# Side-chain swaps in a minibinder against a Streptococcaceae ferredoxin

Target, a ferredoxin from Streptococcaceae (possibly a single domain of it): MKVQILPEKCIACGLCQTLSPLFDYDDEGIVIFAQNADQRLLDVEAKSSTLAAVKACPTKALIVKDA

Starting minibinder, 94 residues: NLAKREVERNLEHMIELRKAVKKYGKEKGTLKEDLKVHRKYTMEFILVYLENEELGEYEIIIEAYREFLEKMLEYFEKVGDKDLVNIVRELMGQ

Backbone model:
């Protein structure tokens, strides 16, 4: 599964970090990958916690890409 | 549905407010505290959004957005950030 971050859509709520350890935030509160902070697209295991975080983001700053 | 469209517009405005908090917080050297306060109230809004969006209770979400803006206004008035006070008031009063 590939997950994409769109930082320009992030409202800095911190929800995704509370739902999945895949996510963290930078010093401006914007979502990043916890262990790959400079990446905006990452191939990751399809964990239910990660999918819950993607689904919950109200501004669609997190995208699952299947291609 | 006019209420759903308003919720969608409000979410776009929350993106703009987040960008403004970054800009003026950096400018004034208050970014760390500003982000802490902003994150707290944004999370409070998001929890209401998640409970009510799936149910189509958009008017409840609209009220939660107004409460979010009121809390941000109170904070920015307290710390004296005139730029962010003006931005929040514009979002509230239209």
């Amino acid at each position: 599964m590939k997950v994409q971050i769109l930082p320009e859509k992030c409202i800095a709520c911190g929800l995704c970090q509370t739902l999945s350890p895949l996510f963290d935030y930078d010093d401006e509160g914007i979502v990043i990958f916890a262990q790959n902070a400079d990446q905006r697209l990452l191939d990751v295991e399809a964990k239910s916690s990660t999918l819950a975080a993607v689904k919950a983001c109200p501004t669609k700053a997190l995208i699952v890409k299947d291609a | 549905n006019l209420a759903k469209r308003e919720v969608e517009r409000n979410l776009e405005h929350m993106i703009e407010l987040r960008k403004a908090v970054k800009k003026y917080g950096k400018e004034k050297g208050t970014l760390k505290e500003d982000l802490k306060v902003h994150r707290k109230y944004t999370m409070e809004f998001i929890l209401v959004y998640l409970e009510n969006e799936e149910l189509g209770e958009y008017e409840i979400i609209i009220e939660a957005y107004r409460e979010f803006l009121e809390k941000m206004l109170e904070y920015f008035e307290k710390v004296g950030d005139k730029d962010l006070v003006n931005i929040v008031r514009e979002l509230m009063g239209q």

The site centred on the target loop C10–G14 and the nearby L15, P58 and T59, with Y25 and the acidic E28 also taking part. The binder met it with two helices. Helix 1 contributed L11, M14, I15, R18, K22 and K26, and helix 2 contributed L35, R39, T42, M43, I46, Y49 and L50.

All structures and binding outcomes here are computational estimates, and none has been measured. Each step made one swap in the reference, meaning the best design up to that point, which at first was the starting sequence.

## Step 1: I15W

Binder I15, on helix 1, lay against target K9, I11 and T59, and was swapped for tryptophan. Predicted binding was much weaker, and the reference was kept. The variant could not be placed reliably on the target. A plausible reading is that the indole ring was too large for a space that had held a compact aliphatic side chain.

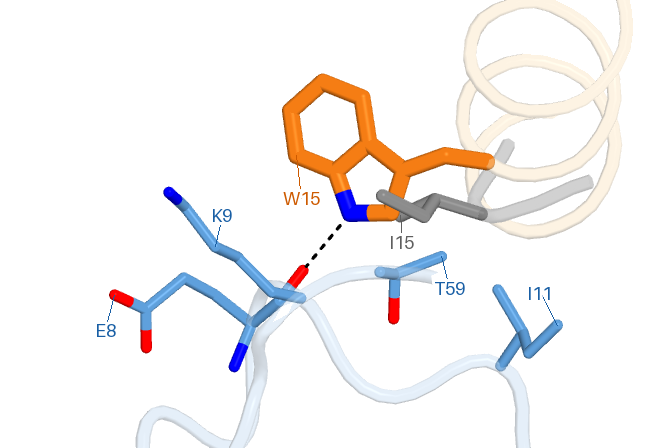
I15W with target E8, K9, I11 and T59, showing the old side chain in gray, the new one in orange and target residues in blue. Only one of the repeated predictions is pictured each time, with dashes for its possible hydrogen bonds; the text counts only contacts that most of the models share.

## Step 2: L11T

Threonine replaced binder L11, a helix 1 residue that rested on target P58 and T59. The swap was expected to hurt and was dropped. T11 only grazed the same residues, suggesting that the shorter, more polar side chain could not cover the proline ring as leucine had.

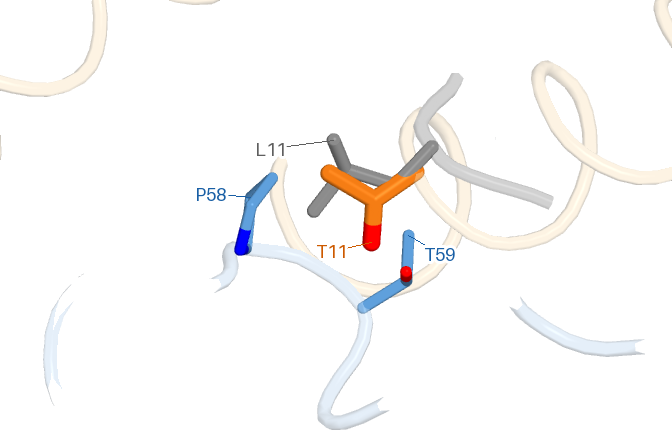
L11T beside target P58 and T59.

## Step 3: I15K

Binder I15, in contact with target K9, I11 and T59, was next changed to lysine. This was predicted to diminish binding sharply, so isoleucine stayed. No dependable model of the complex emerged. Lysine may have put a charge against the nonpolar target I11 and near the like-charged K9. Together with the tryptophan result, this pointed to a need for a hydrophobic residue of moderate size.

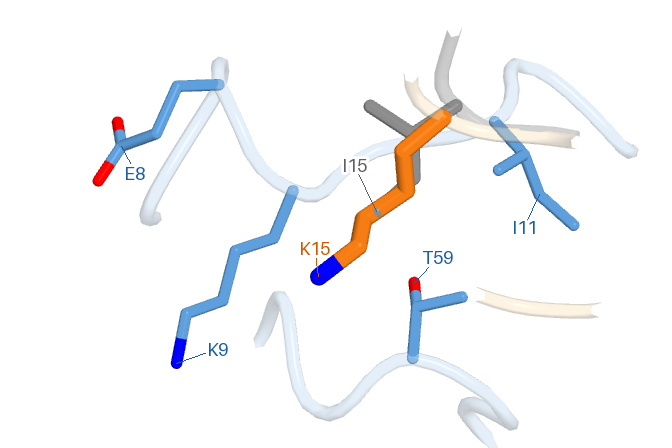
I15K among target E8, K9, I11 and T59.

## Step 4: R18G

From helix 1, binder R18 hydrogen-bonded to the backbone of target P7 and C10 and lay along I11, A12 and I30. With glycine in its place, predicted binding was weaker, and the swap was set aside. G18 made no lasting contact with the target, although binder R39 picked up target C13. The cost could have come from emptying the position entirely, from glycine's tendency to loosen a helix, or from both.

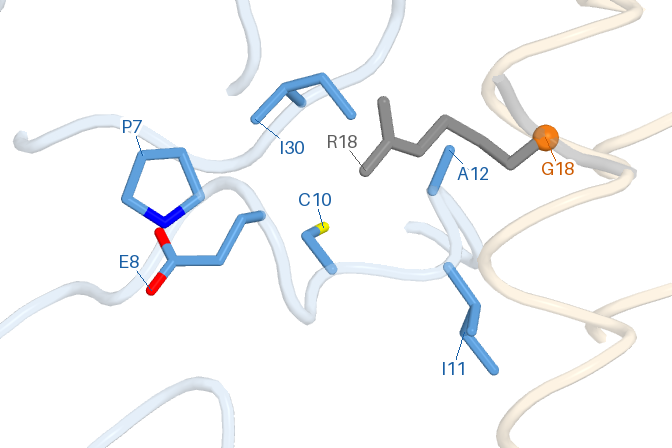
R18G with target P7, E8, C10, I11, A12 and I30.

## Step 5: H38L

Binder H38, on helix 2, only brushed target I11 and A12 before it was swapped for leucine. Predicted binding hardly changed, and the reference stood. L38 had no consistent target partner. Elsewhere, binder R18 traded its hydrogen bonds to the backbone of target P7 and C10 for bonding to that of E28. Binder M43 gained target C13, and binder K22 stopped packing against target E28. Apparently neither the histidine nor the exact arrangement of the arginine was essential.

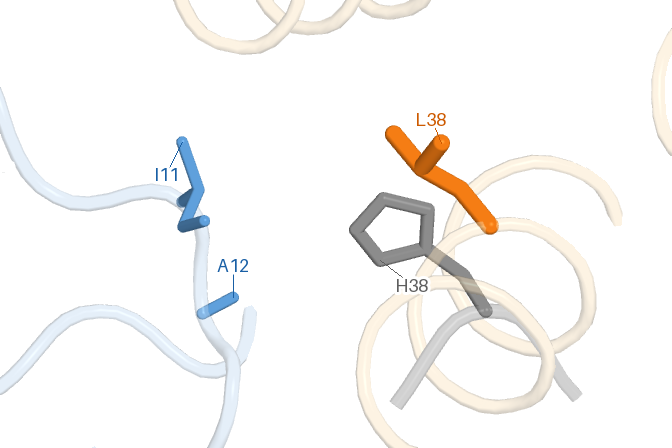
H38L near target I11 and A12.

## Step 6: M43K

Lysine took the place of binder M43, which sat on helix 2 against target G14 and L15. The swap was expected neither to help nor to hurt and was not carried forward. K43 leaned on target C13 instead. Binder R18 lost its hydrogen bond to target P7, while binder I46 and L50 lost touch with target I11 and A56, respectively. Lysine's long aliphatic stem may have stood in for methionine, though the contacts do not show why the losses cost so little.

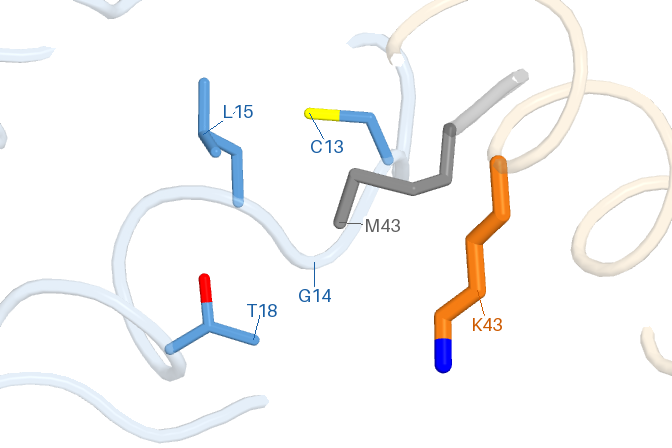
M43K alongside target C13, G14, L15 and T18.

## Step 7: R18A

Binder R18, which bonded to the backbone of target P7 and C10 and touched I11, A12 and I30, was trimmed to alanine. Predicted binding stayed about level, and the reference kept its arginine. A18 still reached target I11, and new contacts formed between binder K19 and target E8, binder L31 and target E28, and binder R39 and target C13. The contrast with glycine suggested that a helix-friendly residue with some nonpolar contact mattered more here than the hydrogen bonds.

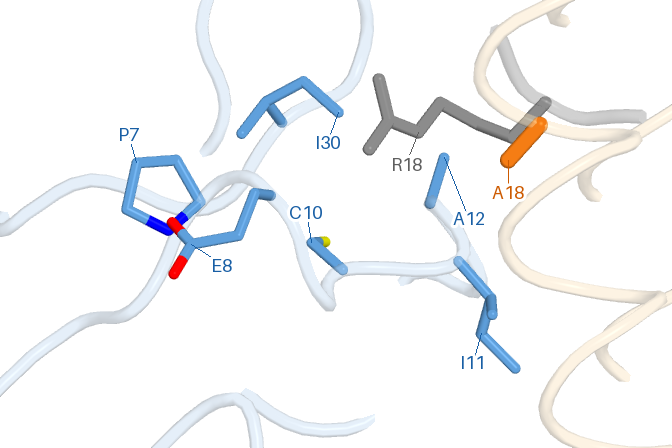
R18A with target P7, E8, C10, I11, A12 and I30.

## Step 8: K26Y

On helix 1, binder K26 lay against target E28 and formed a salt bridge with it. Swapping it for tyrosine was expected to hurt greatly, and the reference was unchanged. The variant's position on the target was too uncertain to yield contacts. A rigid aromatic ring may have fitted poorly beside the acidic target loop, so the result need not reflect the lost charge.

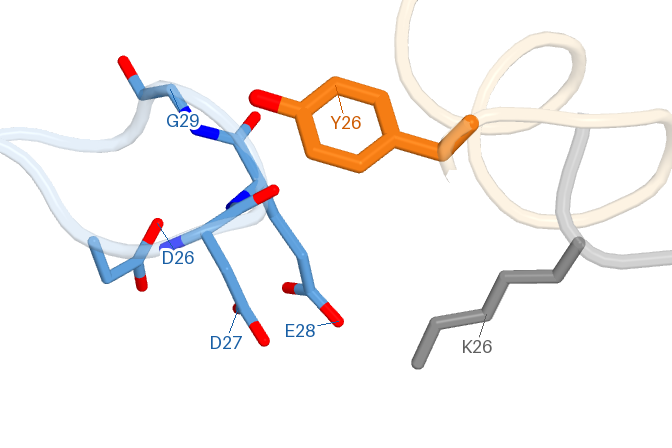
K26Y, overlaid on the reference pose, with target D26, D27, E28 and G29.

## Step 9: L11Y

Binder L11, the partner of target P58 and T59, became tyrosine. Predicted binding was weaker, and leucine was retained. Y11 still lay against both target residues, so the contacts alone do not explain the drop. Since threonine had also fared worse, the position seemed to prefer leucine's shape and wholly nonpolar character.

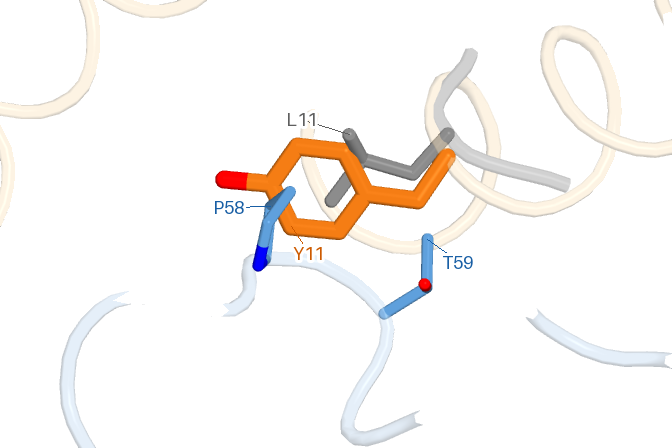
L11Y next to target P58 and T59.

## Step 10: M43D

Aspartate replaced binder M43 where it met target G14 and L15. The swap was predicted to diminish binding severely and was discarded. No trustworthy bound arrangement was found. Unlike methionine or lysine, aspartate has no long nonpolar stem, and it probably held its negative charge close to a hydrophobic part of the target.

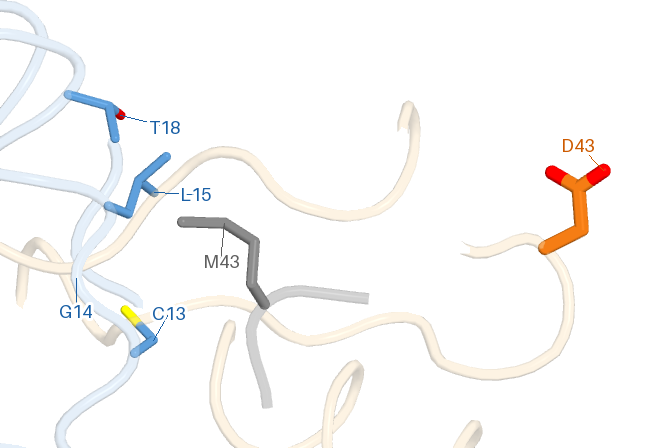
M43D, superimposed on the reference pose, with target C13, G14, L15 and T18.

## Step 11: K26E

Glutamate reversed the charge of binder K26, the salt-bridge partner of target E28. There was little change in predicted binding, and lysine remained in the reference. E26 sat close to the like-charged target E28 without an evident penalty. The salt bridge therefore seemed to contribute little, and the tyrosine result more likely reflected shape: both flexible, charged side chains were tolerated where the ring was not.

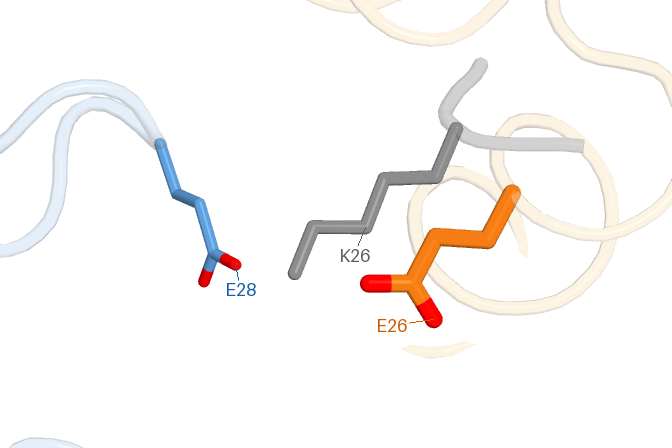
K26E beside target E28.

## Step 12: I46Y

Binder I46, on helix 2, nestled among target I11, C13, L15 and P58, and was swapped for tyrosine. Predicted binding was far weaker, so the swap was not kept. The modelled complex was too doubtful to interpret. With the target surrounding this position closely, there was probably no room for a large ring and its hydroxyl.

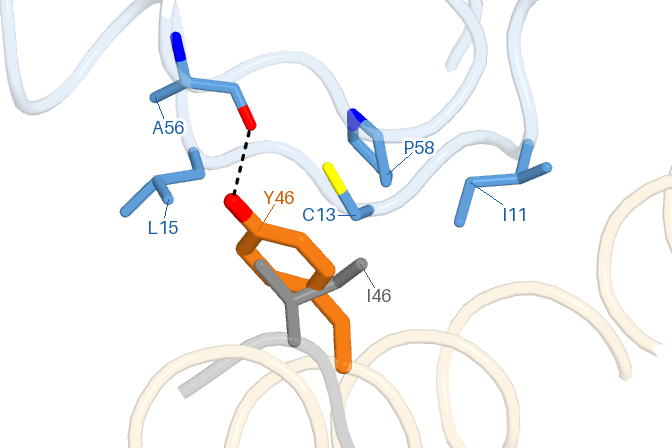
I46Y among target I11, C13, L15, A56 and P58.

## Step 13: T42A

Alanine replaced binder T42, a helix 2 residue touching target I11 and C13. This swap was predicted to boost binding, and the variant became the reference. A42 kept only the contact with target C13, which binder R39 now reached as well. Removing a branched, polar side chain may have let the helix settle more comfortably against the loop, and alanine also favors helices more than threonine does.

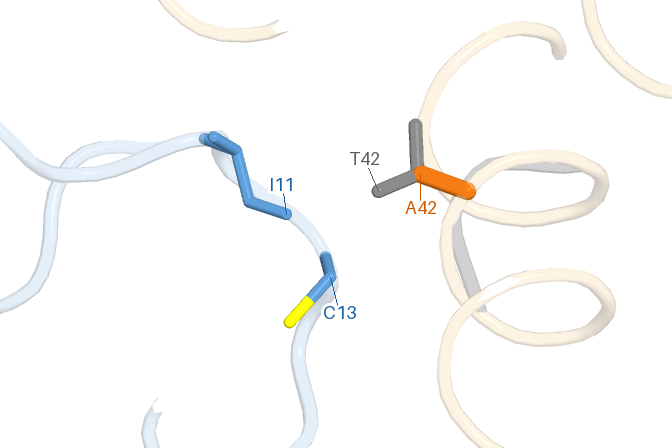
T42A with target I11 and C13.

## Step 14: K22V

In the reference carrying T42A, binder K22 on helix 1 rested against target E28 and was salt-bridged to it. With valine there, predicted binding was stronger, and the swap was carried forward. V22 still touched target E28, without the charge pairing. An exposed salt bridge often yields little once the loss of water and side-chain freedom is paid for, so a short, rigid residue may have provided the contact more cheaply.

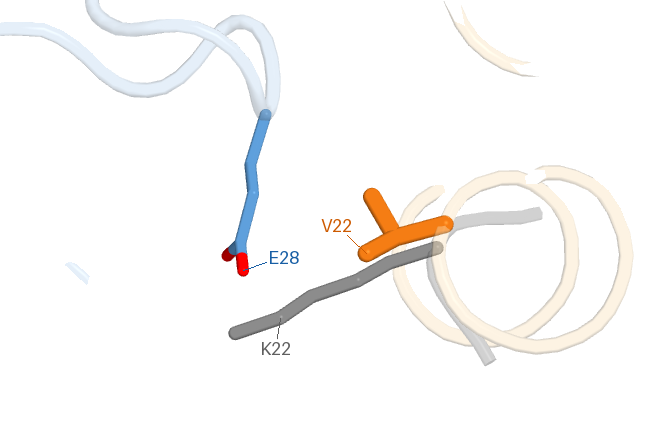
K22V next to target E28.

## Step 15: I46A

Binder I46, still in contact with target I11, C13, L15 and P58, was cut back to alanine. The swap was expected to help, and the reference became K22V+T42A+I46A. A46 touched only target C13 and L15, so the gain came despite a smaller footprint. Alanine ranked above isoleucine here, and tyrosine had earlier ranked far below it. That order suggested a tight spot where bulk held helix 2 away from the target.

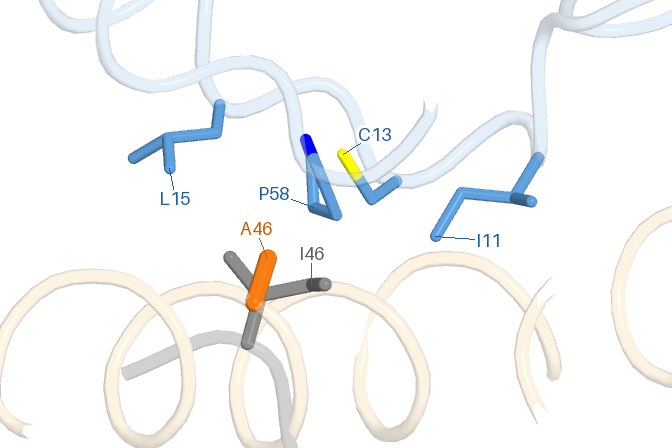
I46A with target I11, C13, L15 and P58.

## Step 16: R18F

Binder R18 now hydrogen-bonded to the backbone of target P7, E8 and C10 while lying across I11, A12 and I30. Phenylalanine in its place left predicted binding essentially as it was, and the swap was not adopted. F18 kept the nonpolar contacts without the hydrogen bonds, and binder I15 regained a contact with target I11. As with alanine, covering target I11 from a stable helix appeared to be enough.

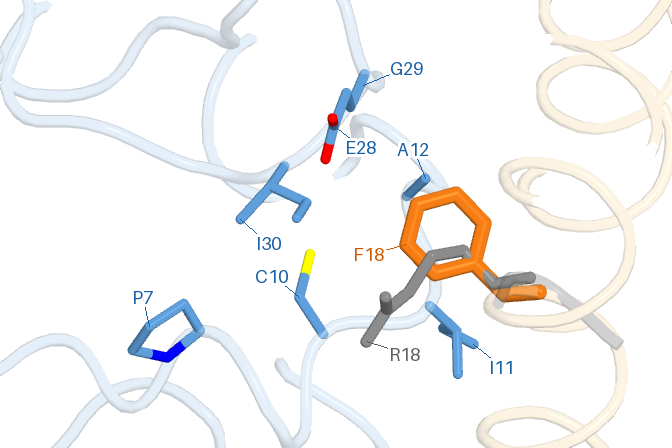
R18F with target P7, C10, I11, A12, E28, G29 and I30.

## Step 17: E6I

Binder E6, on helix 1, had no persistent contact with the target and was swapped for isoleucine. No real effect on binding was predicted, and the reference held. I6 did not engage the target either, as would be expected of a position outside the interface.

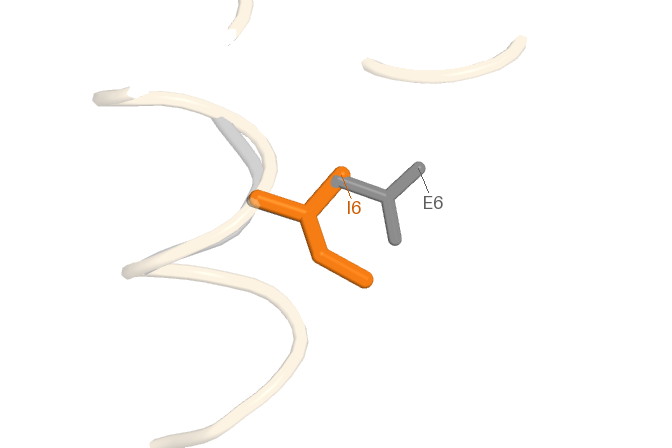
E6I, with no target residue near enough to be drawn.

## Step 18: R39V

From helix 2, binder R39 lay against target G14 and Y25 and hydrogen-bonded to Q17 and Y25. Changing it to valine was predicted to diminish binding, so arginine stayed. V39 merely skimmed target A12, C13 and G14. Binder H38 gained a hydrogen bond to the backbone of target I11, and binder M43 reached target C13, but these evidently did not compensate. Valine probably lacked the length and polar tip needed to engage target Q17 and Y25.

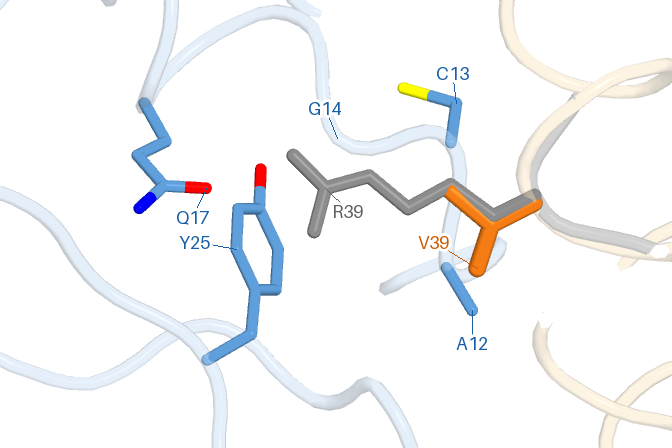
R39V with target A12, C13, G14, Q17 and Y25.

## Final design: K22V+T42A+I46A

The best design overall was the reference set in step 15: NLAKREVERNLEHMIELRKAVVKYGKEKGTLKEDLKVHRKYAMEFALVYLENEELGEYEIIIEAYREFLEKMLEYFEKVGDKDLVNIVRELMGQ

Its predicted binding was much stronger than that of the start, and its interface was modelled with confidence. Contacts not seen at the start included binder L47 against target L15 and a salt bridge between binder E54 and target K55. Neither was tested by a swap.

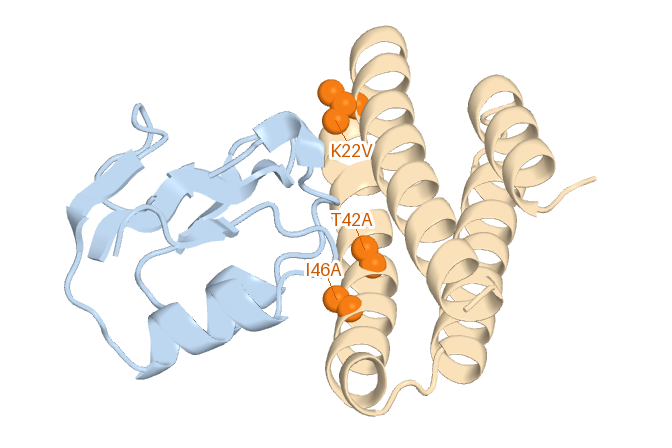
The whole final complex, with the target in pale blue, the binder in pale orange and the side chains that differ from the start as orange spheres.

## What this target wants from a binder

The predictions favored small side chains where helix 2 crossed target C13 and L15. Alanine was preferred at binder positions 42 and 46, while tyrosine at 46 was heavily penalized. On helix 1, they favored medium-sized aliphatic residues: leucine at 11 over target P58 and T59, and isoleucine at 15 beside target K9 and T59. Aromatic and polar replacements fared worse at both.

The two interface arginines were not equally important. Binder position 39 appeared to need a long hydrogen-bonding side chain that could reach target Q17 and Y25, although valine was the only alternative tried. Position 18 accepted arginine, alanine or phenylalanine, all of which touched target I11, but not glycine. Position 43 suited the long, flexible methionine or lysine.

Charge pairing with target E28 earned little in the predictions, since valine outranked lysine at binder position 22 and glutamate roughly matched it at 26. The choices most strongly disfavored were large aromatic rings at binder positions 15, 26 and 46, lysine at 15 and aspartate at 43.